Side-chain chemistry at an antibody interface with a DUF2249 protein

A largely helical surface that mixes aromatic rings and prolines with amides and carboxylates poses a double problem. A binder must cover the nonpolar parts while offering hydrogen-bond partners to the polar groups it cuts off from water. The site considered here, on a DUF2249 domain-containing protein from Rhodospirillales, was of this kind, and the binder was an antibody Fv.

Target sequence: MPQATSHSTESIVDVRTLVPAQRHAKIFELVNGLAPGASFILVNDHDPKPLYYQLEAEYPKQFTWTYVERGPEVWRVAIGKIAQAA

Starting design: VH: QVQLVQSGAEVKKPGSSVKVSCKASGGNILYHGISWVRQAPGQGLEWMGGIIPVYGTTNYAQKFQGRVTITADESTSTAYMELSSLRSEDTAVYYCARLSFRRRALDFWGQGTLVTVSS VL: DIQMTQSPSSLSASVGDRVTITCRASQSISSKLNWYQQKPGKAPKLLIYAASSLQSGVPSRFSGSGSGTDFTLTISSLQPEDFATYYCQQHYSSPLTFGQGTKVEIK

Structure prediction before any mutation:
């Protein structure tokens, strides 16, 4: 099965209303619970690049990361899990 | 493979401080958490606190608040735990352990550092 | 703080026995419960995370179950290398807390 990615099927998770400590825990809960091939759009008030490196450390070559909007005030990143290979 | 290598055993007098190091090799600790856990002789495990190095955020167990300081040095991939105002009941083996946010668990542990506090 | 109570505090068993260790949390922790093994003079080693997920490299004779407040670690057929002390640990809220440990000894 090829990897599936799609913004039209993704939920939107806006963490701008959470304090930074709660954002980290919330995001990892969502990523840990993603099914293969599923994704969501993270909405943040700054570049979440440190999270990318944390995900790469925990899920090496197993997640997808695509900037949808690059600030300066609103940052949107599609974060997903790779679909299983056929 | 990640390994956590801790500094050697220490003998300290009451009222002094100890600083234990925890160096990661074969991996990068910047993007995981590092926790410190101690074990007094014949006793169980006691969490002291931790750090998320990429954010610099620390969290300490209330019992140790004001006596413990946890830091990390990104350039050397090393975490430190300093415990001040030592007492005889602080005699224990001190472990560092990596916190996996994926697993929400301490998945790799250092070998432990014995700190003995005696007059 | 969430208190973790293990039972029994020690047990004696023979190679090949089925061993069951329980852990009770003072409040619901969902499935945010880990199990560690510690041999004398050694650091703890992660066995089970998220109540029932087996850590890589851990033999399949180890299993975990439960959610909420009551959790169980089972060793289906005890081996000589399994004689150790076992600790449960919650990661539901700070501070992280451990059970007092269960020592598994040779009969």
């Amino acid at each position: 099965m090829p990897q599936a990615t799609s913004h039209s099927t993704e939920s939107i998770v806006d963490v701008r209303t959470l304090v930074p400590a709660q954002r980290h825990a919330k995001i990892f809960e969502l990523v840990n619970g993603l099914a293969p091939g599923a994704s969501f759009i993270l909405v943040n008030d700054h570049d979440p690049k440190p999270l990318y490196y944390q995900l790469e450390a925990e899920y090496p070559k197993q997640f997808t990361w695509t900037y949808v909007e690059r600030g300066p005030e609103v940052w949107r990143v599609a974060i997903g899990k790779i679909a299983q290979a056929a | 493979q990640v390994q956590l290598v801790q500094s050697g055993a220490e003998v300290k007098k009451p009222g002094s401080s100890v600083k234990v190091s925890c160096k990661a090799s074969g991996g990068n600790i910047l993007y995981h958490g590092i926790s410190w856990v101690r074990q007094a002789p014949g006793q169980g495990l006691e969490w002291m606190g931790g750090i998320i190095p990429v954010y610099g955020t620390t969290n300490y167990a209330q019992k140790f608040q004001g006596r413990v300081t946890i830091t990390a040095d990104e350039s050397t991939s090393t975490a430190y735990m300093e415990l001040s105002s030592l007492r005889s009941e602080d005699t224990a083996v001190y472990y560092c352990a990596r916190l996996s946010f994926r697993r929400r668990a301490l998945d790799f542990w250092g070998q432990g550092t014995l700190v003995t506090v005696s007059s | 703080d969430i208190q973790m109570t293990q039972s029994p505090s020690s047990l004696s068993a023979s190679v090949g026995d089925r061993v069951t260790i329980t852990c009770r949390a003072s409040q619901s922790i969902s499935s945010k419960l880990n199990w560690y093994q510690q041999k004398p003079g050694k650091a703890p080693k992660l066995l089970i995370y998220a109540a029932s997920s087996l850590q890589s490299g851990v033999p399949s004779r180890f299993s975990g179950s439960g959610s909420g407040t009551d959790f169980t670690l089972t060793i289906s057929s005890l081996q000589p290398e399994d004689f150790a002390t076992y600790y449960c640990q919650q990661h539901y809220s700070s501070p992280l807390t451990f059970g007092q440990g269960t020592k598994v000894e040779i009969k």

Structures and outcomes alike were computed rather than measured, each effect reflecting how a predictive model rated the interface. A script chose the substitutions, and each candidate was made from and compared with the baseline, meaning the best design up to that point. The prefixes H: and L: mark the binder's heavy and light chains, and residues without a prefix belong to the target. Numbering is sequential along each chain and follows no antibody scheme.

1. Carrying H:Arg102Ala, the binder was predicted to bind far worse than the baseline. In CDR-H3, the arginine had lain against Glu58 and Tyr59 and hydrogen-bonded to the backbone of Glu58, while its own backbone bonded to Asn32. With alanine, no reliable bound arrangement emerged. Alanine can still make backbone bonds, so the loss probably came from removing the long side chain and its guanidinium group.

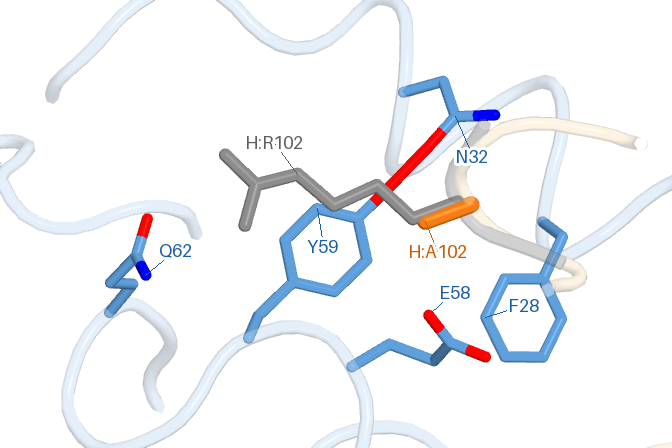
H:Arg102Ala is shown with the old side chain in gray, the new one in orange, and target residues including Asn32, Glu58 and Tyr59 in blue. These views use one predicted model apiece and draw its polar contacts as dashes; the text goes by what most predictions agree on, which may be fewer bonds.

2. On this prediction, H:Ser100Thr made binding much weaker. This CDR-H3 serine had formed a hydrogen bond to Glu58, and the threonine candidate could not be placed on the target with confidence. Threonine keeps the hydroxyl but adds a methyl group on the beta carbon. That branch may have crowded the loop or turned the hydroxyl away from its partner.

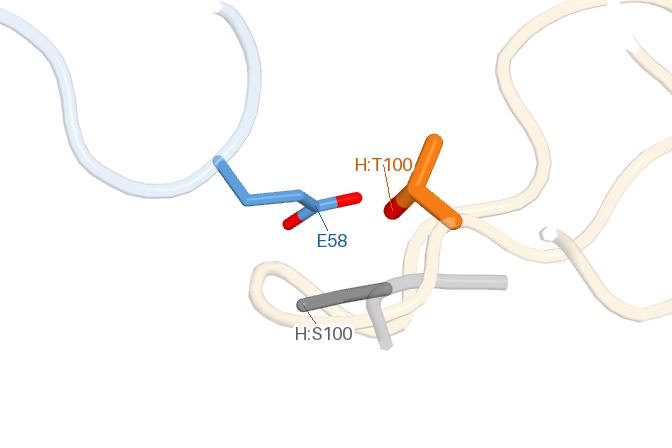
H:Ser100Thr is shown beside target Glu58.

3. Incorporating H:Thr57Ile was expected to boost affinity greatly. The threonine, in CDR-H2, had made no lasting contact with the target, whereas isoleucine settled against Pro20 and Ala21. These helical residues offer small hydrocarbon surfaces, and a longer, wholly nonpolar side chain probably helped by reaching them and shielding them from water. This candidate became the baseline, and H:Ile57 was carried forward.

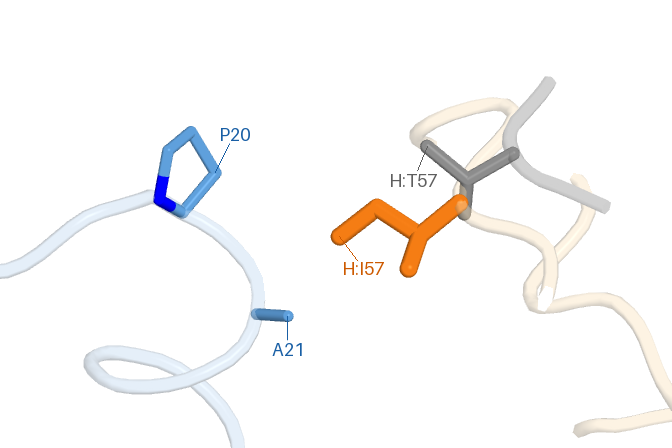
H:Thr57Ile is shown with target Pro20 and Ala21.

4. The computed effect of H:Ser100Arg on binding, judged against the new baseline, was a large reduction. Where serine had hydrogen-bonded to Glu58, arginine gave no trustworthy model of the complex. A positive charge near a glutamate can look attractive, but a salt bridge needs room and the right geometry. Taken with the threonine result, this suggested a position with little space to spare.

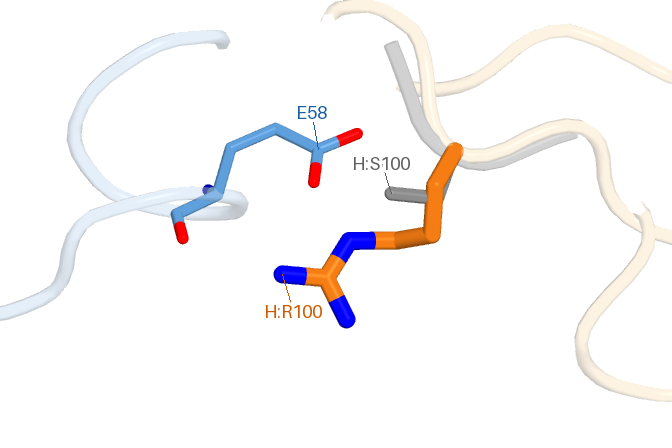
H:Ser100Arg is shown near target Glu58, with the variant laid onto the earlier design's pose.

5. With H:His32Leu, the binder bound worse than the baseline in the prediction. The CDR-H1 histidine had rested against Glu58, but leucine found no consistent partner. Nearby contacts shifted too: H:Tyr31 and H:Val54 picked up Pro50 and H:Phe101 picked up Gln54, while H:Tyr31 and H:Tyr55 lost their packing with Gln54 and H:Ile57 lost Pro20. A polar ring plausibly suited the neighbouring carboxylate better than a hydrocarbon did, and the new contacts apparently did not compensate.

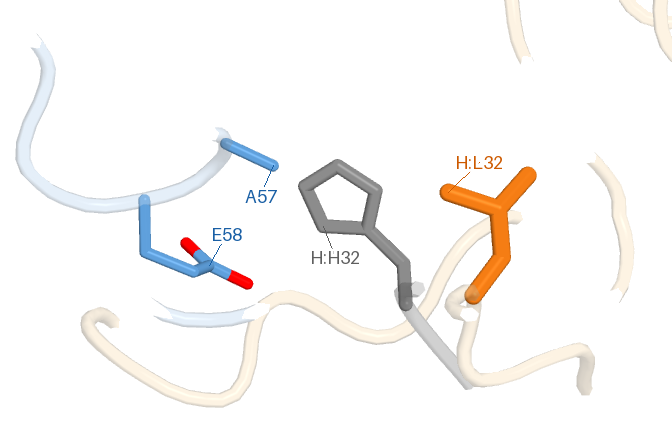
H:His32Leu is shown with target Ala57 and Glu58.

6. As modelled, H:Tyr31Ala made binding far weaker. This CDR-H1 tyrosine had covered Tyr53 and Gln54 on a target helix, and after the substitution the binder's position became uncertain. A methyl group offers little of the surface of an aromatic ring, so the likely cause was lost packing across those residues.

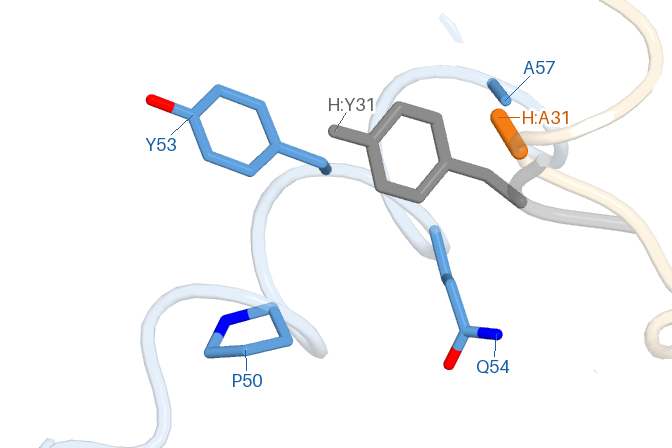
H:Tyr31Ala is shown with target Pro50, Tyr53, Gln54 and Ala57.

7. Introducing H:Tyr55Phe was predicted to reduce affinity. In CDR-H2, the tyrosine had packed against His24, Pro50 and Gln54 and also hydrogen-bonded to Gln54. Phenylalanine preserved the packing but lost that bond. Elsewhere, the backbone of H:Tyr31 gained a hydrogen bond to Gln54 and H:His32 met Ala57, without making up the difference. Since the two side chains differ only by a hydroxyl, its polar contact appeared to be worth keeping.

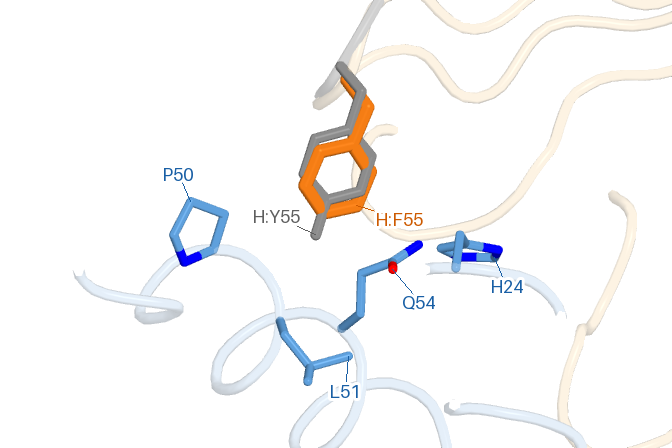
H:Tyr55Phe is shown among target His24, Pro50, Leu51 and Gln54.

8. Judged against the baseline, the effect of H:Tyr55Thr was a steep fall in predicted binding. No dependable complex replaced the one in which tyrosine had spanned His24, Pro50 and Gln54. Threonine has a hydroxyl but holds it close to the backbone, probably out of reach of Gln54. The milder loss with phenylalanine suggested that the ring both supplied packing and carried the hydroxyl to its partner.

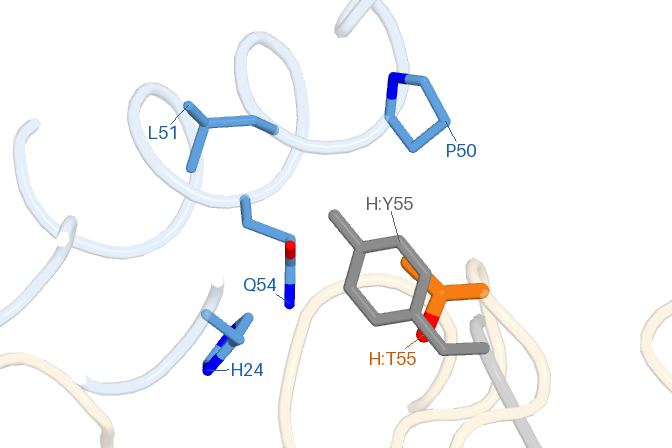
H:Tyr55Thr is shown among target His24, Pro50, Leu51 and Gln54.

9. Carrying L:Lys32His, the binder was predicted to bind much like the baseline. The CDR-L1 lysine had formed a salt bridge with Glu29, while histidine, shorter and mostly uncharged, kept no regular contact with the target. The bridge therefore seemed to add little, perhaps because water solvates such charges about as well as they stabilize each other. With no gain from the substitution, lysine was retained.

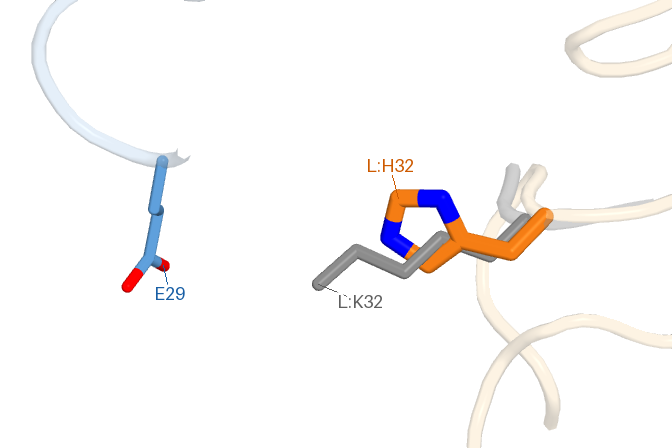
L:Lys32His is shown beside target Glu29.

10. On this prediction, H:Ile52His weakened binding severely. In the baseline, this CDR-H2 isoleucine had leaned on His24, and with histidine in its place the model found no convincing fit. Imidazole rings can stack, but they need suitable spacing and partners for their nitrogens. A flat, polar ring may have fitted poorly into a space that a branched hydrocarbon had filled.

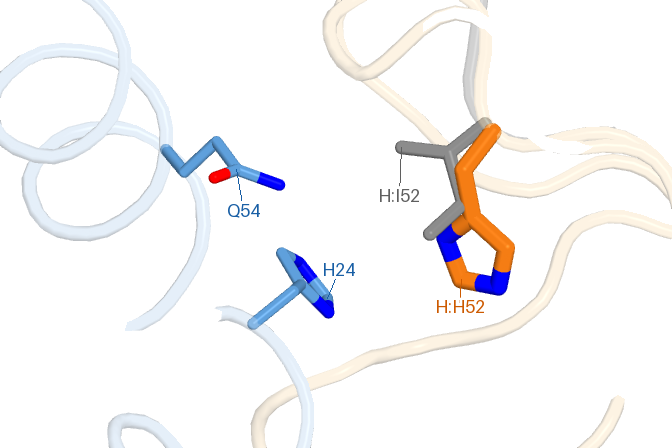
H:Ile52His is shown with target His24 and Gln54, with the variant laid onto the earlier design's pose.

11. Incorporating H:Ser100Met was expected to cut affinity sharply. Methionine has no hydroxyl to replace the serine's hydrogen bond to Glu58, and the bound arrangement was left unresolved. Branched, charged and flexible nonpolar replacements had now all fared badly. Each was larger than serine, which supported the inference that small size mattered here, possibly along with precise placement of the hydroxyl.

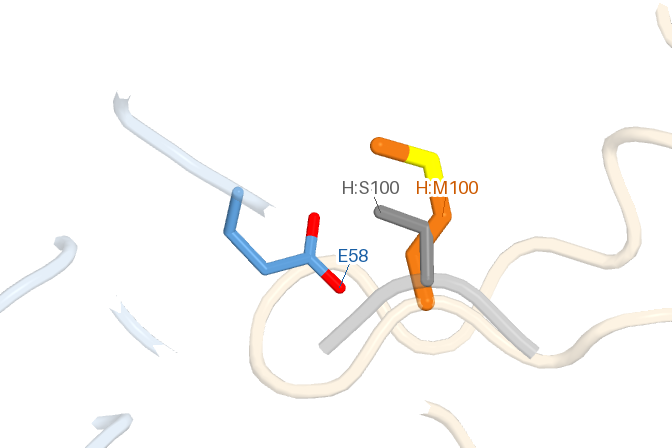
H:Ser100Met is shown near target Glu58, with the variant laid onto the earlier design's pose.

12. The modelled effect of H:Tyr31Arg on binding was a large reduction from the baseline. Tyrosine had lain over Tyr53 and Gln54, whereas the arginine candidate had no well-defined place on the target. Arginine has the length that alanine lacked, so reach alone seemed insufficient. Its flexible, charged side chain was probably a poor cover for this uncharged patch.

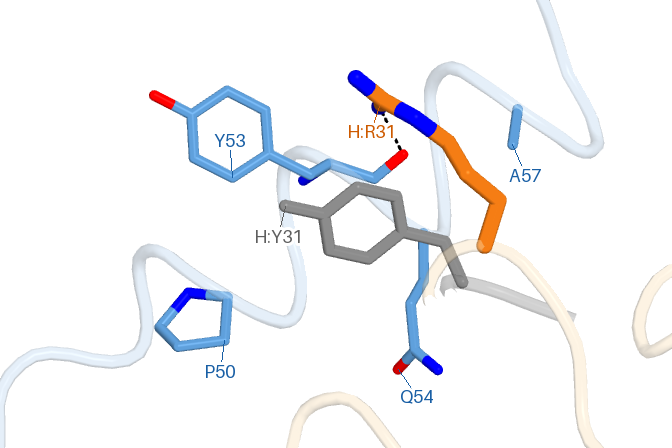
H:Tyr31Arg is shown with target Pro50, Tyr53, Gln54 and Ala57.

13. Bearing H:Phe101Lys, the binder was computed to bind far worse than the baseline. The CDR-H3 phenylalanine had nestled against His24 and Phe28, with its backbone hydrogen-bonded to Asn32 and Glu58. Lysine yielded no credible complex. Exchanging the ring for a charged chain presumably removed the aromatic packing, and may also have unsettled the loop that presented those backbone groups.

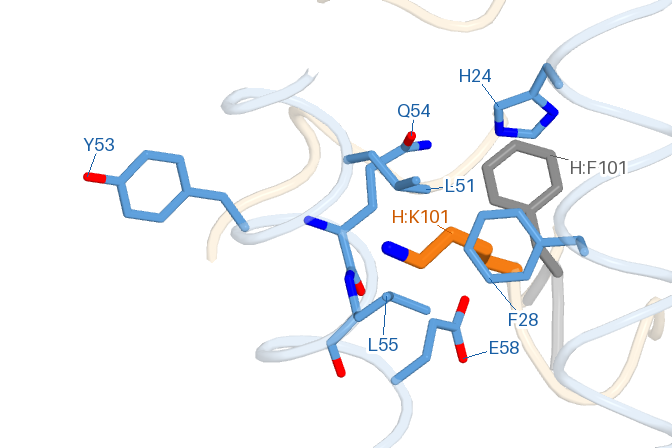
H:Phe101Lys is shown on the earlier design's pose, with target residues including His24, Phe28 and Glu58.

14. By this prediction, H:Arg102Asn left binding much weaker. Arginine had stretched along Glu58 and Tyr59 and bonded to the Glu58 backbone, but with asparagine the binder could not be positioned reliably. An amide can donate hydrogen bonds, yet this one is neutral and sits on a short side chain. Together with the alanine result, this pointed to a need for arginine's length, its charge or both.

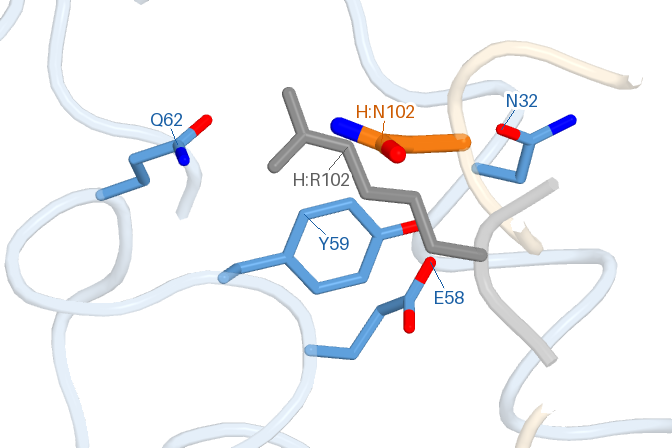
H:Arg102Asn is shown with target Asn32, Glu58, Tyr59 and Gln62.

15. Introducing L:His91Asn was predicted to raise affinity. Neither histidine nor asparagine at this CDR-L3 position touched the target consistently, so direct contacts did not explain the gain. This part of a light chain often lies beside CDR-H3, and an indirect effect on that loop was possible, though unproven. The candidate became the baseline, carrying L:Asn91 forward alongside H:Ile57.

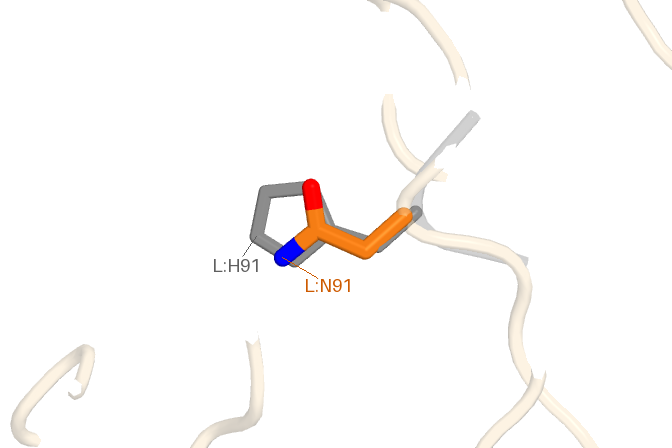
L:His91Asn is shown with no target residue close enough to be drawn.

16. Against that baseline, the predicted effect of H:Tyr31Ile on binding was a reduction. Isoleucine kept the packing with Tyr53 and Gln54 and added a hydrogen bond from its backbone to Gln54, while in CDR-H3, H:Arg104 lost a salt bridge with Glu29. The decline was milder than those seen with alanine and arginine, suggesting that nonpolar bulk partly replaced the ring. The contacts could not settle whether the smaller surface or the lost bridge caused the shortfall, and tyrosine stayed.

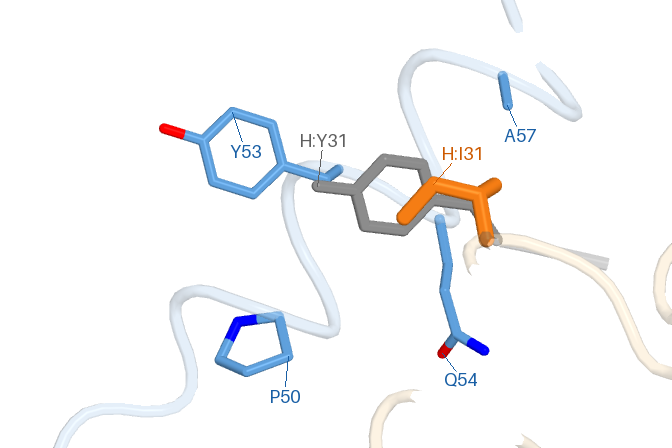
H:Tyr31Ile is shown with target Pro50, Tyr53, Gln54 and Ala57.

The best design overall combined H:Thr57Ile with L:His91Asn. It was predicted to bind far better than the starting design, and its interface was modelled with confidence.

Final design: VH: QVQLVQSGAEVKKPGSSVKVSCKASGGNILYHGISWVRQAPGQGLEWMGGIIPVYGITNYAQKFQGRVTITADESTSTAYMELSSLRSEDTAVYYCARLSFRRRALDFWGQGTLVTVSS VL: DIQMTQSPSSLSASVGDRVTITCRASQSISSKLNWYQQKPGKAPKLLIYAASSLQSGVPSRFSGSGSGTDFTLTISSLQPEDFATYYCQQNYSSPLTFGQGTKVEIK

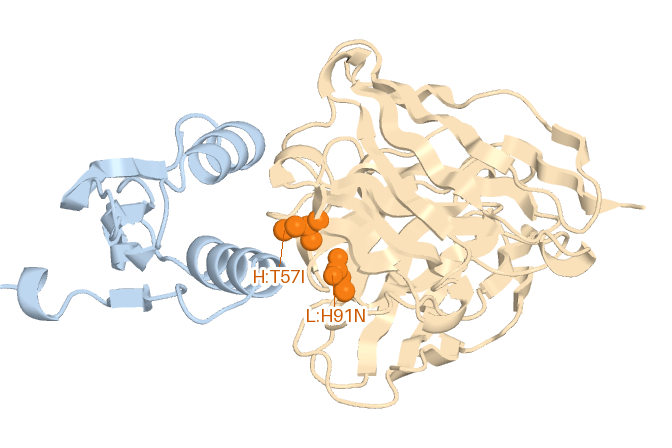
The whole final complex is shown with the target in pale blue, the binder in pale orange, and the side chains changed by H:Thr57Ile and L:His91Asn as orange spheres.

For this target, the predictions favored an interface carried mainly by the heavy chain. In CDR-H3, they favored small H:Ser100 bonded to Glu58, aromatic H:Phe101 against His24 and Phe28, and long, cationic H:Arg102 along Glu58 and Tyr59, which in the final model also reached Gln62. The backbone of this loop supplied further hydrogen bonds to Asn32 and Glu58.

In CDR-H2, the preference was for branched hydrocarbons at H:Ile52, against His24, and at H:Ile57, where covering Pro20 and Ala21 accompanied the largest predicted gain. H:Tyr55 did best with both ring and hydroxyl, and in the final model it bonded to Gln54 and the backbone of Leu51. In CDR-H1, the broad ring of H:Tyr31 suited Tyr53 and Gln54, and polar H:His32 suited Glu58. In the light chain, L:Asn91 was preferred to histidine despite lacking a steady target contact, while the salt bridge from L:Lys32 to Glu29 appeared dispensable.

The predictions argued against enlarging H:Ser100, shortening H:Arg102, putting leucine in place of H:His32 or histidine in place of H:Ile52, and trading the interface's aromatic rings for smaller or charged side chains. They favored keeping the close polar contacts around Gln54 and Glu58 intact while extending nonpolar packing onto Pro20 and Ala21.